Reading a Mixed Site on L-Ectoine Synthase, One Edit at a Time

A glutamate on a strand, with an isoleucine and a threonine close by, gives this site its character: a buried-looking charge that a binder must answer without spoiling the greasy contacts around it. The target is L-ectoine synthase from Nocardia, an enzyme that closes the ring of the protective solute ectoine. The binder is a minibinder of 71 residues. Every structure and every outcome described here was computed, not measured, so each effect on binding is a prediction.

Target sequence: MIVRTIRDITGTDRQVDTDHWISKRIVLSDDDVGFSYHETTVAAGTETPLHYPDYIEAVWLIEGHGHLIDRDSETAHTLAPGTMYLLDGHERHTIIADTRLRMYCVFAPAVPPGSD
Starting binder sequence: QKELSKEETREIFRELFRRAKKQVKRAKKFMKKNGATPESRKELRKARRYYAVIVRAAKRDPELAKEFAKQ

Predicted structure:
């Protein structure tokens, strides 16, 4: 059994900061469970194109508003508290943060330490 | 998996803008051909929403804002 809090990992090497987001990695490949689990905070007013060809990602948005652009199907989806999305097709996508976003993200397979 | 450069992101948005304009044109042509049906109205609304989201987001970048202002 593993128990961690966001406070336990804040400011440690499990926190990765970029210009657009902060990732707090609750579960990583070092935990050897086949997936990783992150809290991600996205800065307000940013547009972030992303593509994870080697991972499936599920996201649960807890706080904030924005849009998710599916660049493969050329569609836009609203992001609001309670929105869940699953990138089961390795979709090229863009996160548009109209406000600060706070979300929980699951990746499979697990993300290695220090990866973005 | 890695953060794209600012210029790579701009190039993605230039292509998104081009495709979004094309979507609106196709939806308008579809409505003109088939009349204002529930289906054609839905397609035009989707295309216009996509276009609006792309344009508003792209204009947050100063370089793209200047480019799109010349449109």
């Amino acid at each position: 059994m593993i128990v961690r809090t966001i406070r336990d990992i804040t400011g440690t090497d499990r926190q990765v900061d970029t210009d657009h987001w902060i990732s707090k990695r609750i579960v990583l490949s070092d935990d050897d469970v086949g997936f990783s689990y992150h809290e991600t905070t996205v800065a307000a007013g940013t547009e972030t194109p992303l593509h994870y060809p080697d991972y499936i990602e599920a996201v649960w948005l807890i706080e904030g508003h924005g849009h998710l652009i599916d660049r493969d199907s050329e569609t836009a989806h609203t992001l609001a508290p309670g929105t869940m999305y699953l990138l089961d097709g390795h979709e090229r996508h863009t996160i548009i943060a109209d406000t600060r976003l706070r979300m929980y993200c699951v990746f499979a397979p697990a993300v290695p330490p220090g990866s973005d | 998996q890695k953060e794209l450069s600012k210029e790579e992101t701009r190039e993605i948005f230039r292509e998104l803008f081009r495709r979004a304009k094309k979507q609106v044109k196709r939806a308008k042509k579809f409505m003109k051909k088939n009349g204002a049906t529930p289906e054609s109205r839905k397609e035009l609304r989707k295309a216009r929403r996509y276009y609006a989201v792309i344009v508003r987001a792209a204009k947050r970048d100063p370089e793209l804002a200047k480019e799109f202002a010349k449109q």

The glutamate is E47 of the target. In the starting design, the binder met the site with an N-terminal loop and two helices. R60 on helix 2 formed salt bridges with target E47 and D98, while F13 on helix 1 lay against E47 and T94. Further along, R19 on helix 1 paired with target E74, and Y50 and V53 on helix 2 covered a strand surface that included I69 and A76. This design was the first template.

The first variant carried L4→R, in the N-terminal loop, and ranked level with the template. L4 had rested on target P49. R4 kept that contact and added a side-chain hydrogen bond to the backbone of P49, but it also came near the target's R71. The new bond and the repulsion between two positive charges may have cancelled out. The template stayed as it was.

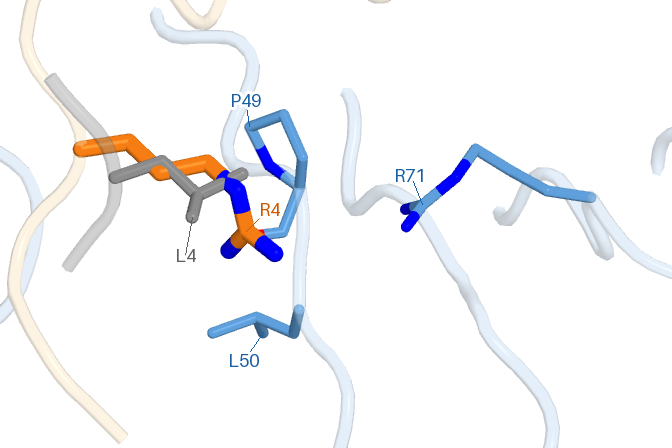
Close-up of L4→R, with the old side chain in gray, the new one in orange and target residues P49, L50 and R71 in blue. The close-ups each come from a single predicted structure, whose polar contacts are dashed; the text follows the consensus of the predictions, so the two can differ.

Next came K2→R, also in the loop, and the prediction hardly moved. K2 had made only a slight contact with target D116, and R2 held no lasting contact at all. Both side chains are positively charged, so little was likely to change. The edit was not carried forward.

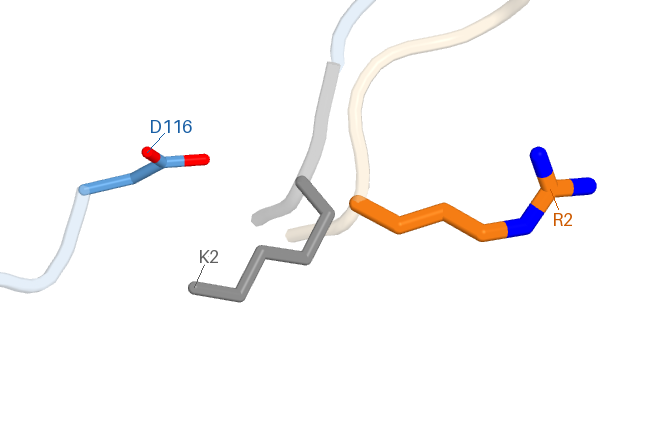
Close-up of K2→R near target residue D116.

The next variant paired E3→L in the loop with I12→V on helix 1, and it ranked far higher than the template. E3 had sat near target D19, negative beside negative; L3 instead lay against D19, H20 and W21. V12 kept the contacts of I12 with P49 and R71, while A57 lost its contact with E47. Trading a repelled charge for a greasy side chain probably helped, but the two edits came together, so neither can be given the credit. Both were carried into the new template.

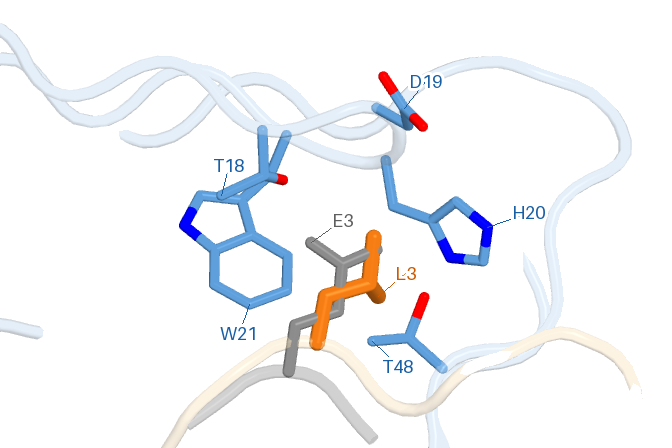
Close-up of E3→L with target residues D19, H20 and W21, and T18 and T48 nearby.

Q1→T, at the very start of the loop, left the predicted ranking essentially unchanged. The side chain of Q1 had hydrogen-bonded to the backbone of target H51 and touched Y52. T1 kept only the Y52 contact, while R56 on helix 2 gained a salt bridge with D98. That gain may have made up for the lost bond. Q1 stayed in the template.

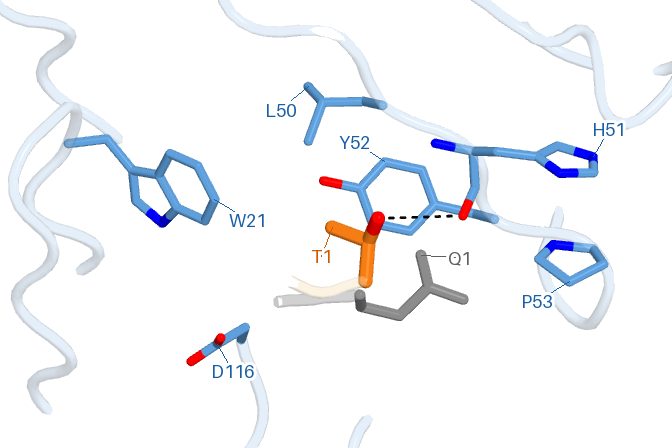
Close-up of Q1→T with target residues H51 and Y52, and W21, L50, P53 and D116 nearby.

T9→Y, on helix 1, was predicted to destabilize the complex by a wide margin. T9 was a small side chain resting on target P49. With Y9, the model could not settle on a trustworthy placement, so there are no new contacts to read. The much larger tyrosine may simply have been too big for the space. T9 was kept.

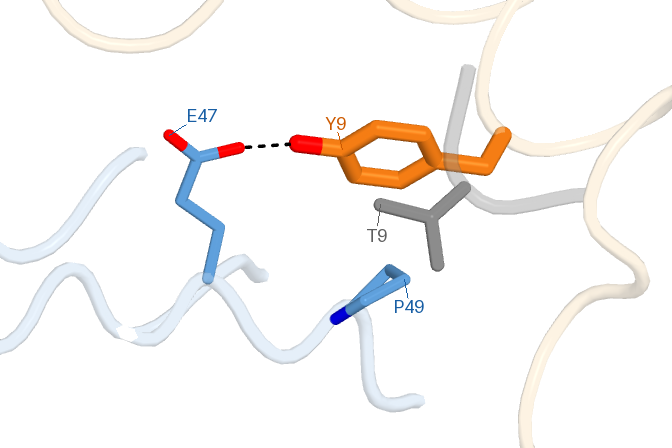
Close-up of T9→Y with target residues E47 and P49.

R60→K, on helix 2, was expected to hurt binding, by a plain margin. R60 had bridged E47 and D98 while also covering G45. K60 kept both salt bridges but lost the contact with G45, and the loop contacts from Q1 to the H51 backbone and from L3 to W21 went too. Keeping the positive charge was evidently not enough in the model; the arginine's larger side chain probably mattered as well. R60 remained.

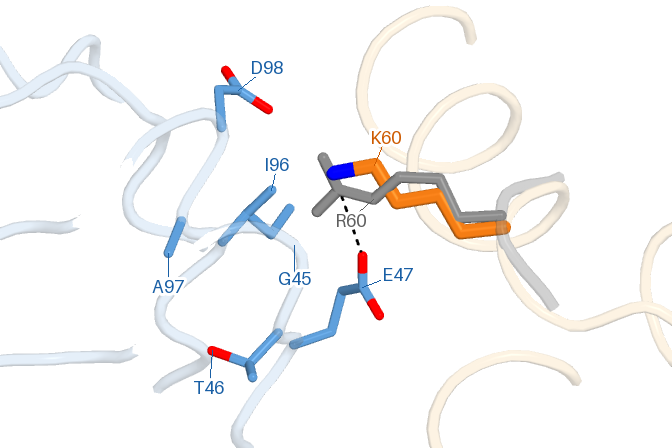
Close-up of R60→K with target residues G45, E47 and D98, and T46, I96 and A97 nearby.

L3→K returned to the loop position that had changed earlier, and this variant came out far behind in the prediction. L3 had been lying against D19, H20 and W21. A lysine could in principle have attracted D19, yet the model found no dependable pose for it. This suggests that an opposite charge does not replace greasy contact here. L3 stayed.

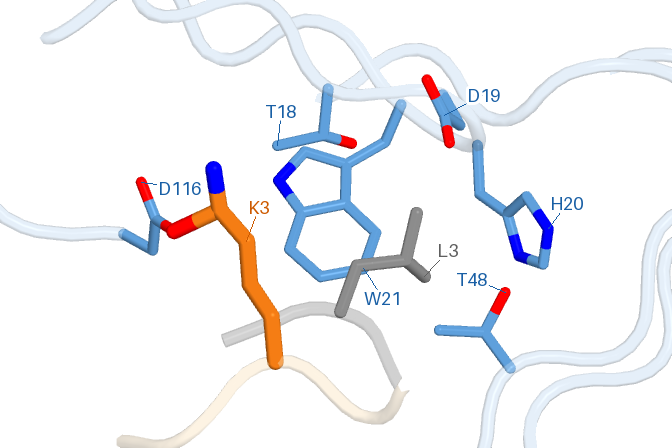
Close-up of L3→K with target residues D19, H20 and W21, and T18, T48 and D116 nearby.

A57→K, in the middle of helix 2's contact face, ranked far lower. A57 was a small, nonpolar residue against target I96. The lysine variant had no reliable placement. A long, charged side chain was probably a poor fit beside an isoleucine, whether through its bulk, its charge or both. The alanine was retained.

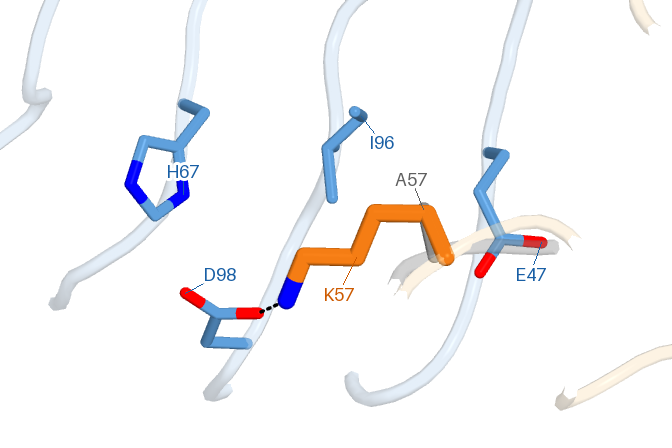
Close-up of A57→K with target residues I96, E47, H67 and D98.

R60→Q was predicted to weaken binding severely. This edit removed the positive charge that had faced E47 and D98, and the model no longer gave a pose worth trusting. Glutamine is polar but neutral, so it could not form those salt bridges. Beside the milder loss seen with lysine, this points to charge as a major part of what R60 supplied. The template was unchanged.

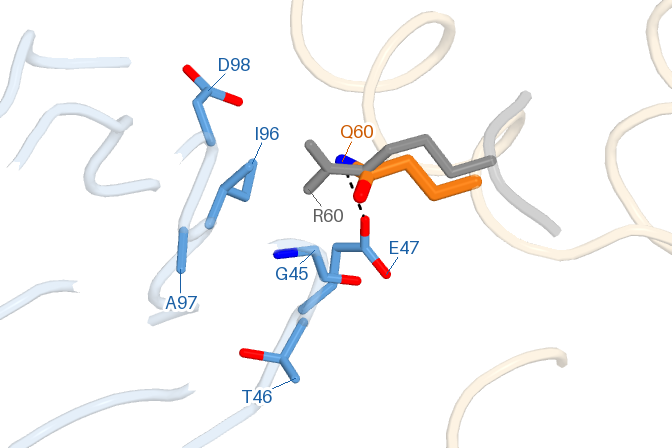
Close-up of R60→Q with target residues G45, E47 and D98, and T46, I96 and A97 nearby.

With A57→N, the complex was again predicted to be much less stable. Asparagine is shorter than lysine and carries no charge, yet the contact with I96 was again replaced by an uncertain placement. Both replacements were larger and more polar than alanine, so the pair cannot say which property did the harm. A57 was kept.

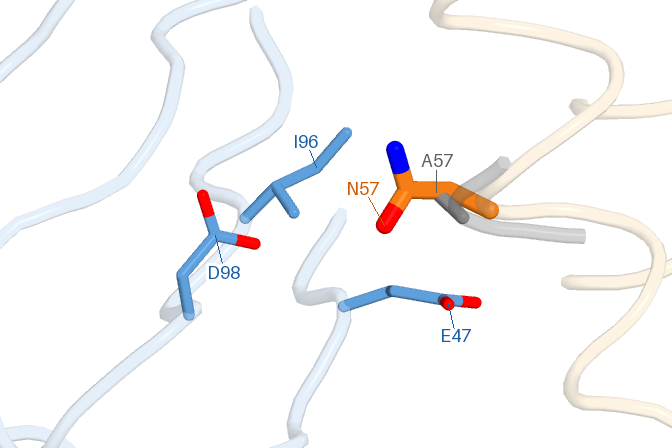
Close-up of A57→N with target residues E47, I96 and D98.

F13→Y/R60→K joined a helix 1 edit to a helix 2 edit, and the double variant fell far behind the template. F13 had covered E47 and T94; R60 had its two salt bridges and its contact with G45. Neither new side chain could be placed with confidence. R60→K alone had ranked lower by a smaller margin, so the extra loss may have come from Y13 or from the combination. Neither edit was adopted.

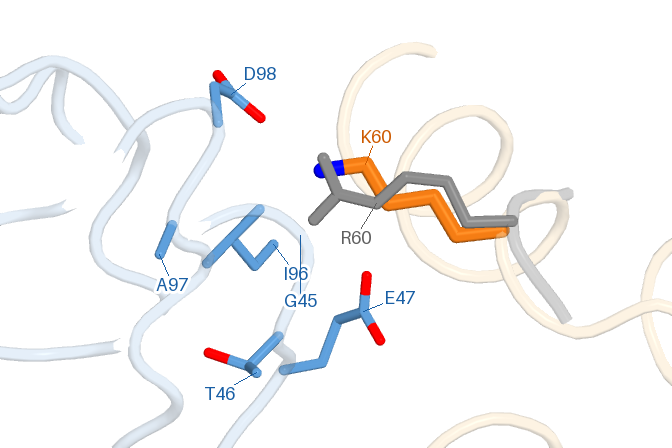
Close-up of R60→K from the double variant, laid onto the earlier design's pose, with target residues G45, E47 and D98, and T46, I96 and A97 nearby.

V53→W, on helix 2, was expected to hurt badly. V53 had fitted against target H67 and A76. The bulky tryptophan left the model without a convincing pose, and crowding is the likeliest reason, since both side chains are largely nonpolar. V53 stayed in place.

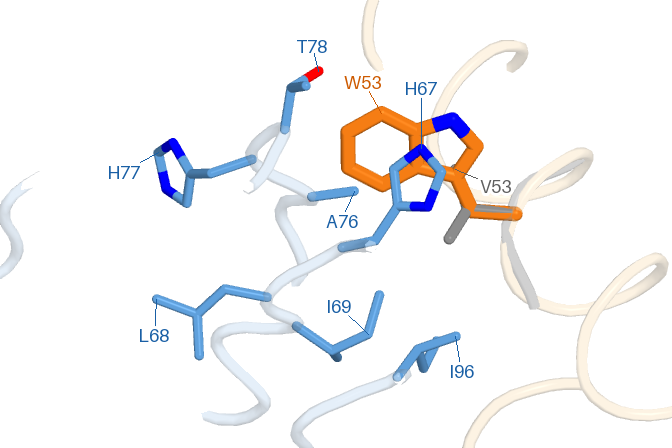
Close-up of V53→W, laid onto the earlier design's pose, with target residues H67 and A76, and L68, I69, H77, T78 and I96 nearby.

R49→F, on helix 2, was predicted to bind more tightly, by a clear margin. The side chain of R49 had hydrogen-bonded to T78 and to the backbone of A76. F49 gave up both bonds and lay against H67 and A76, while L16 gained contact with I69. An aromatic, nonpolar side chain probably suited this surface better than a charged one. F49 joined L3 and V12 in the template.

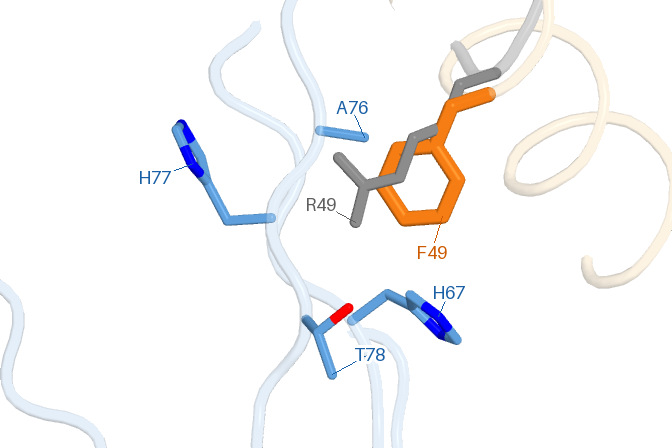
Close-up of R49→F with target residues H67, A76, H77 and T78.

Its neighbor was edited next: Y50→F ranked higher again, by a plain margin. Y50 had touched I69, E74, T75 and A76; F50 kept all but A76. Elsewhere F13 gained I96, while Q23 lost a hydrogen bond to E74. The contacts are mixed, but losing a polar hydroxyl may have cost little beside I69. F50 was carried forward.

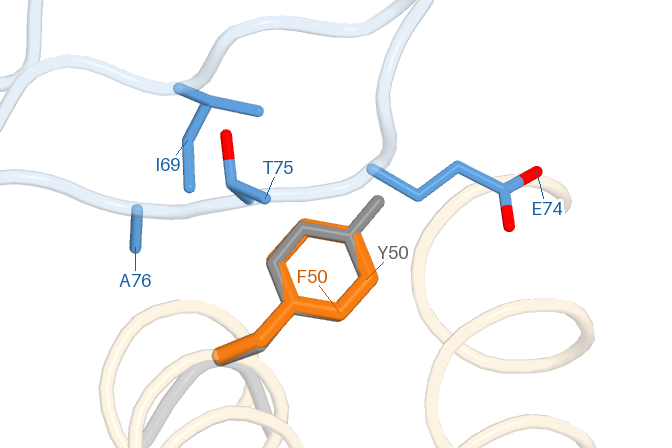
Close-up of Y50→F with target residues I69, E74, T75 and A76.

R19→K, on helix 1, made no real difference to the ranking. Like R19, K19 touched target E74 and kept the salt bridge with it, though it also came near the target's positive R92. The shared charge probably explains the near tie. R19 stayed.

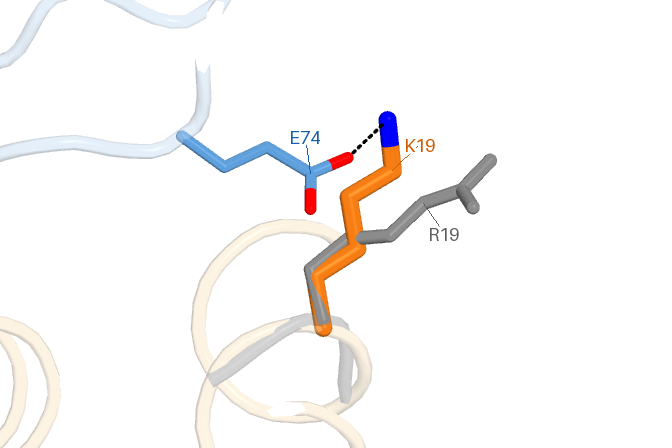
Close-up of R19→K with target residue E74.

F49→E tested the recently changed position again, and the variant ranked lower, by a plain margin. F49 had lain across H67, A76 and H77. E49 held no lasting contact with the target, although I54 gained one with I69. A charged side chain probably could not replace the aromatic contact. F49 was kept.

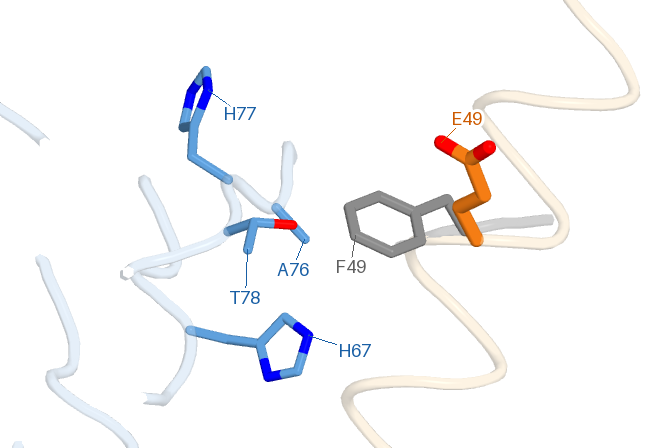
Close-up of F49→E with target residues H67, A76, H77 and T78.

R48→K, one residue earlier on helix 2, came out even with the template. Neither side chain made a lasting contact with the target, and both are positive, so a flat result is unsurprising. R48 was left alone.

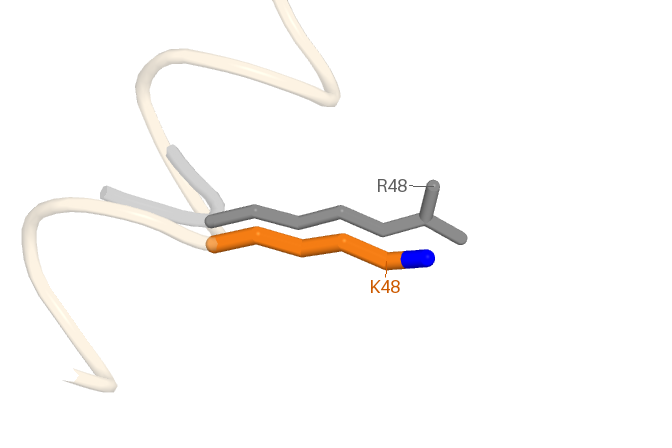
Close-up of R48→K, where no target residue is close enough to be drawn.

R19→K/K42→E was predicted to bind more weakly, by a plain margin. K19 behaved as it had alone, keeping E74 and nearing R92. Residue 42, on helix 2, touched nothing on the target before or after, but F13 lost its contact with I96. Since R19→K alone had ranked level, suspicion falls on K42→E or on the pairing. The contacts do not show why. The template was unchanged.

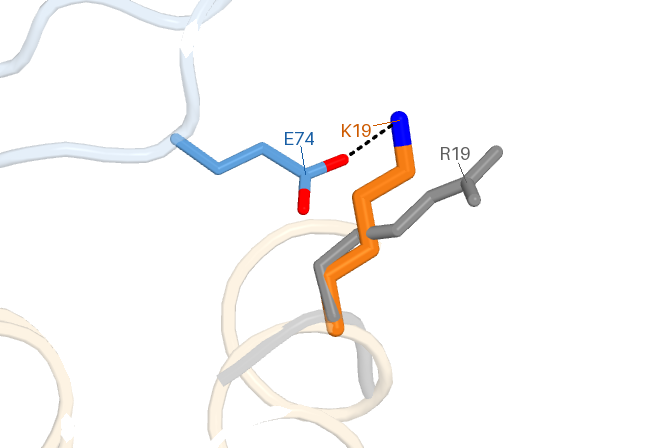
Close-up of R19→K from the double variant, with target residue E74.

F13→Y, now on its own, was predicted to destabilize the complex strongly. F13 had covered E47, T94 and I96; Y13 kept only E47. A57 gained contact with E47, but F50 lost I69. The added hydroxyl was probably unwelcome beside I96. F13 stayed.

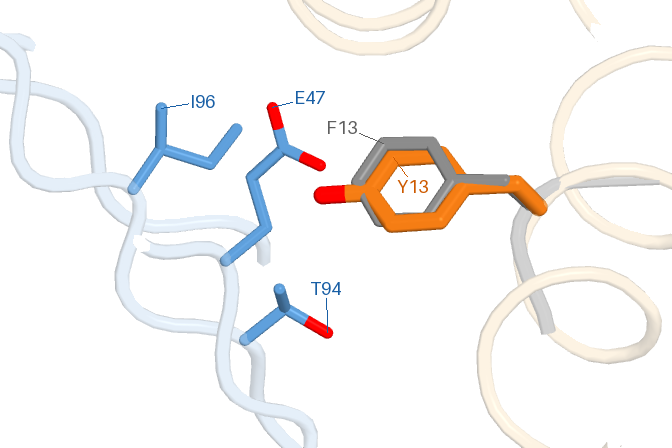
Close-up of F13→Y with target residues E47, T94 and I96.

The best design overall was therefore the template that had taken up Y50→F. It differed from the start by E3→L, I12→V, R49→F and Y50→F, and it ranked far higher than the start, with a confidently modelled interface.

Final binder sequence: QKLLSKEETREVFRELFRRAKKQVKRAKKFMKKNGATPESRKELRKARFFYAVIVRAAKRDPELAKEFAKQ

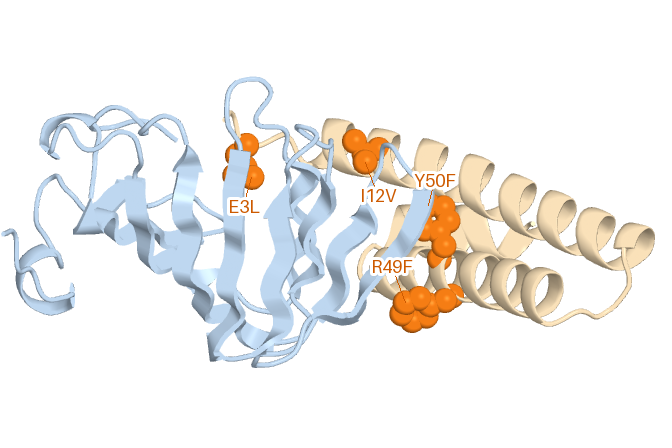
The whole final complex, with the target in pale blue, the binder in pale orange and the side chains that differ from the start as orange spheres.

What this target wants, according to the predictions, is a greasy face with a few well-placed positive charges. On helix 2, they favor phenylalanine at 49, against H67, A76 and H77, and at 50, against I69, E74 and T75. They favor phenylalanine over tyrosine at 13 too, beside E47, T94 and I96. Small side chains are favored where space seems short: threonine at 9, valine at 53 and alanine at 57. At 60, arginine is favored for E47 and D98; lysine kept the charge but ranked lower, and neutral glutamine did far worse. At 19, either arginine or lysine appears to serve E74. Leucine is favored at 3, near D19, H20 and W21, and lysine there did badly, although leucine's gain over glutamate arrived together with I12→V. Positions 1, 2, 4 and 48 tolerated the single changes tried. The predictions advise against bulk at 9 and 53, larger polar groups at 57, and a negative charge at 49. K42→E also deserves caution, though it was never tried alone.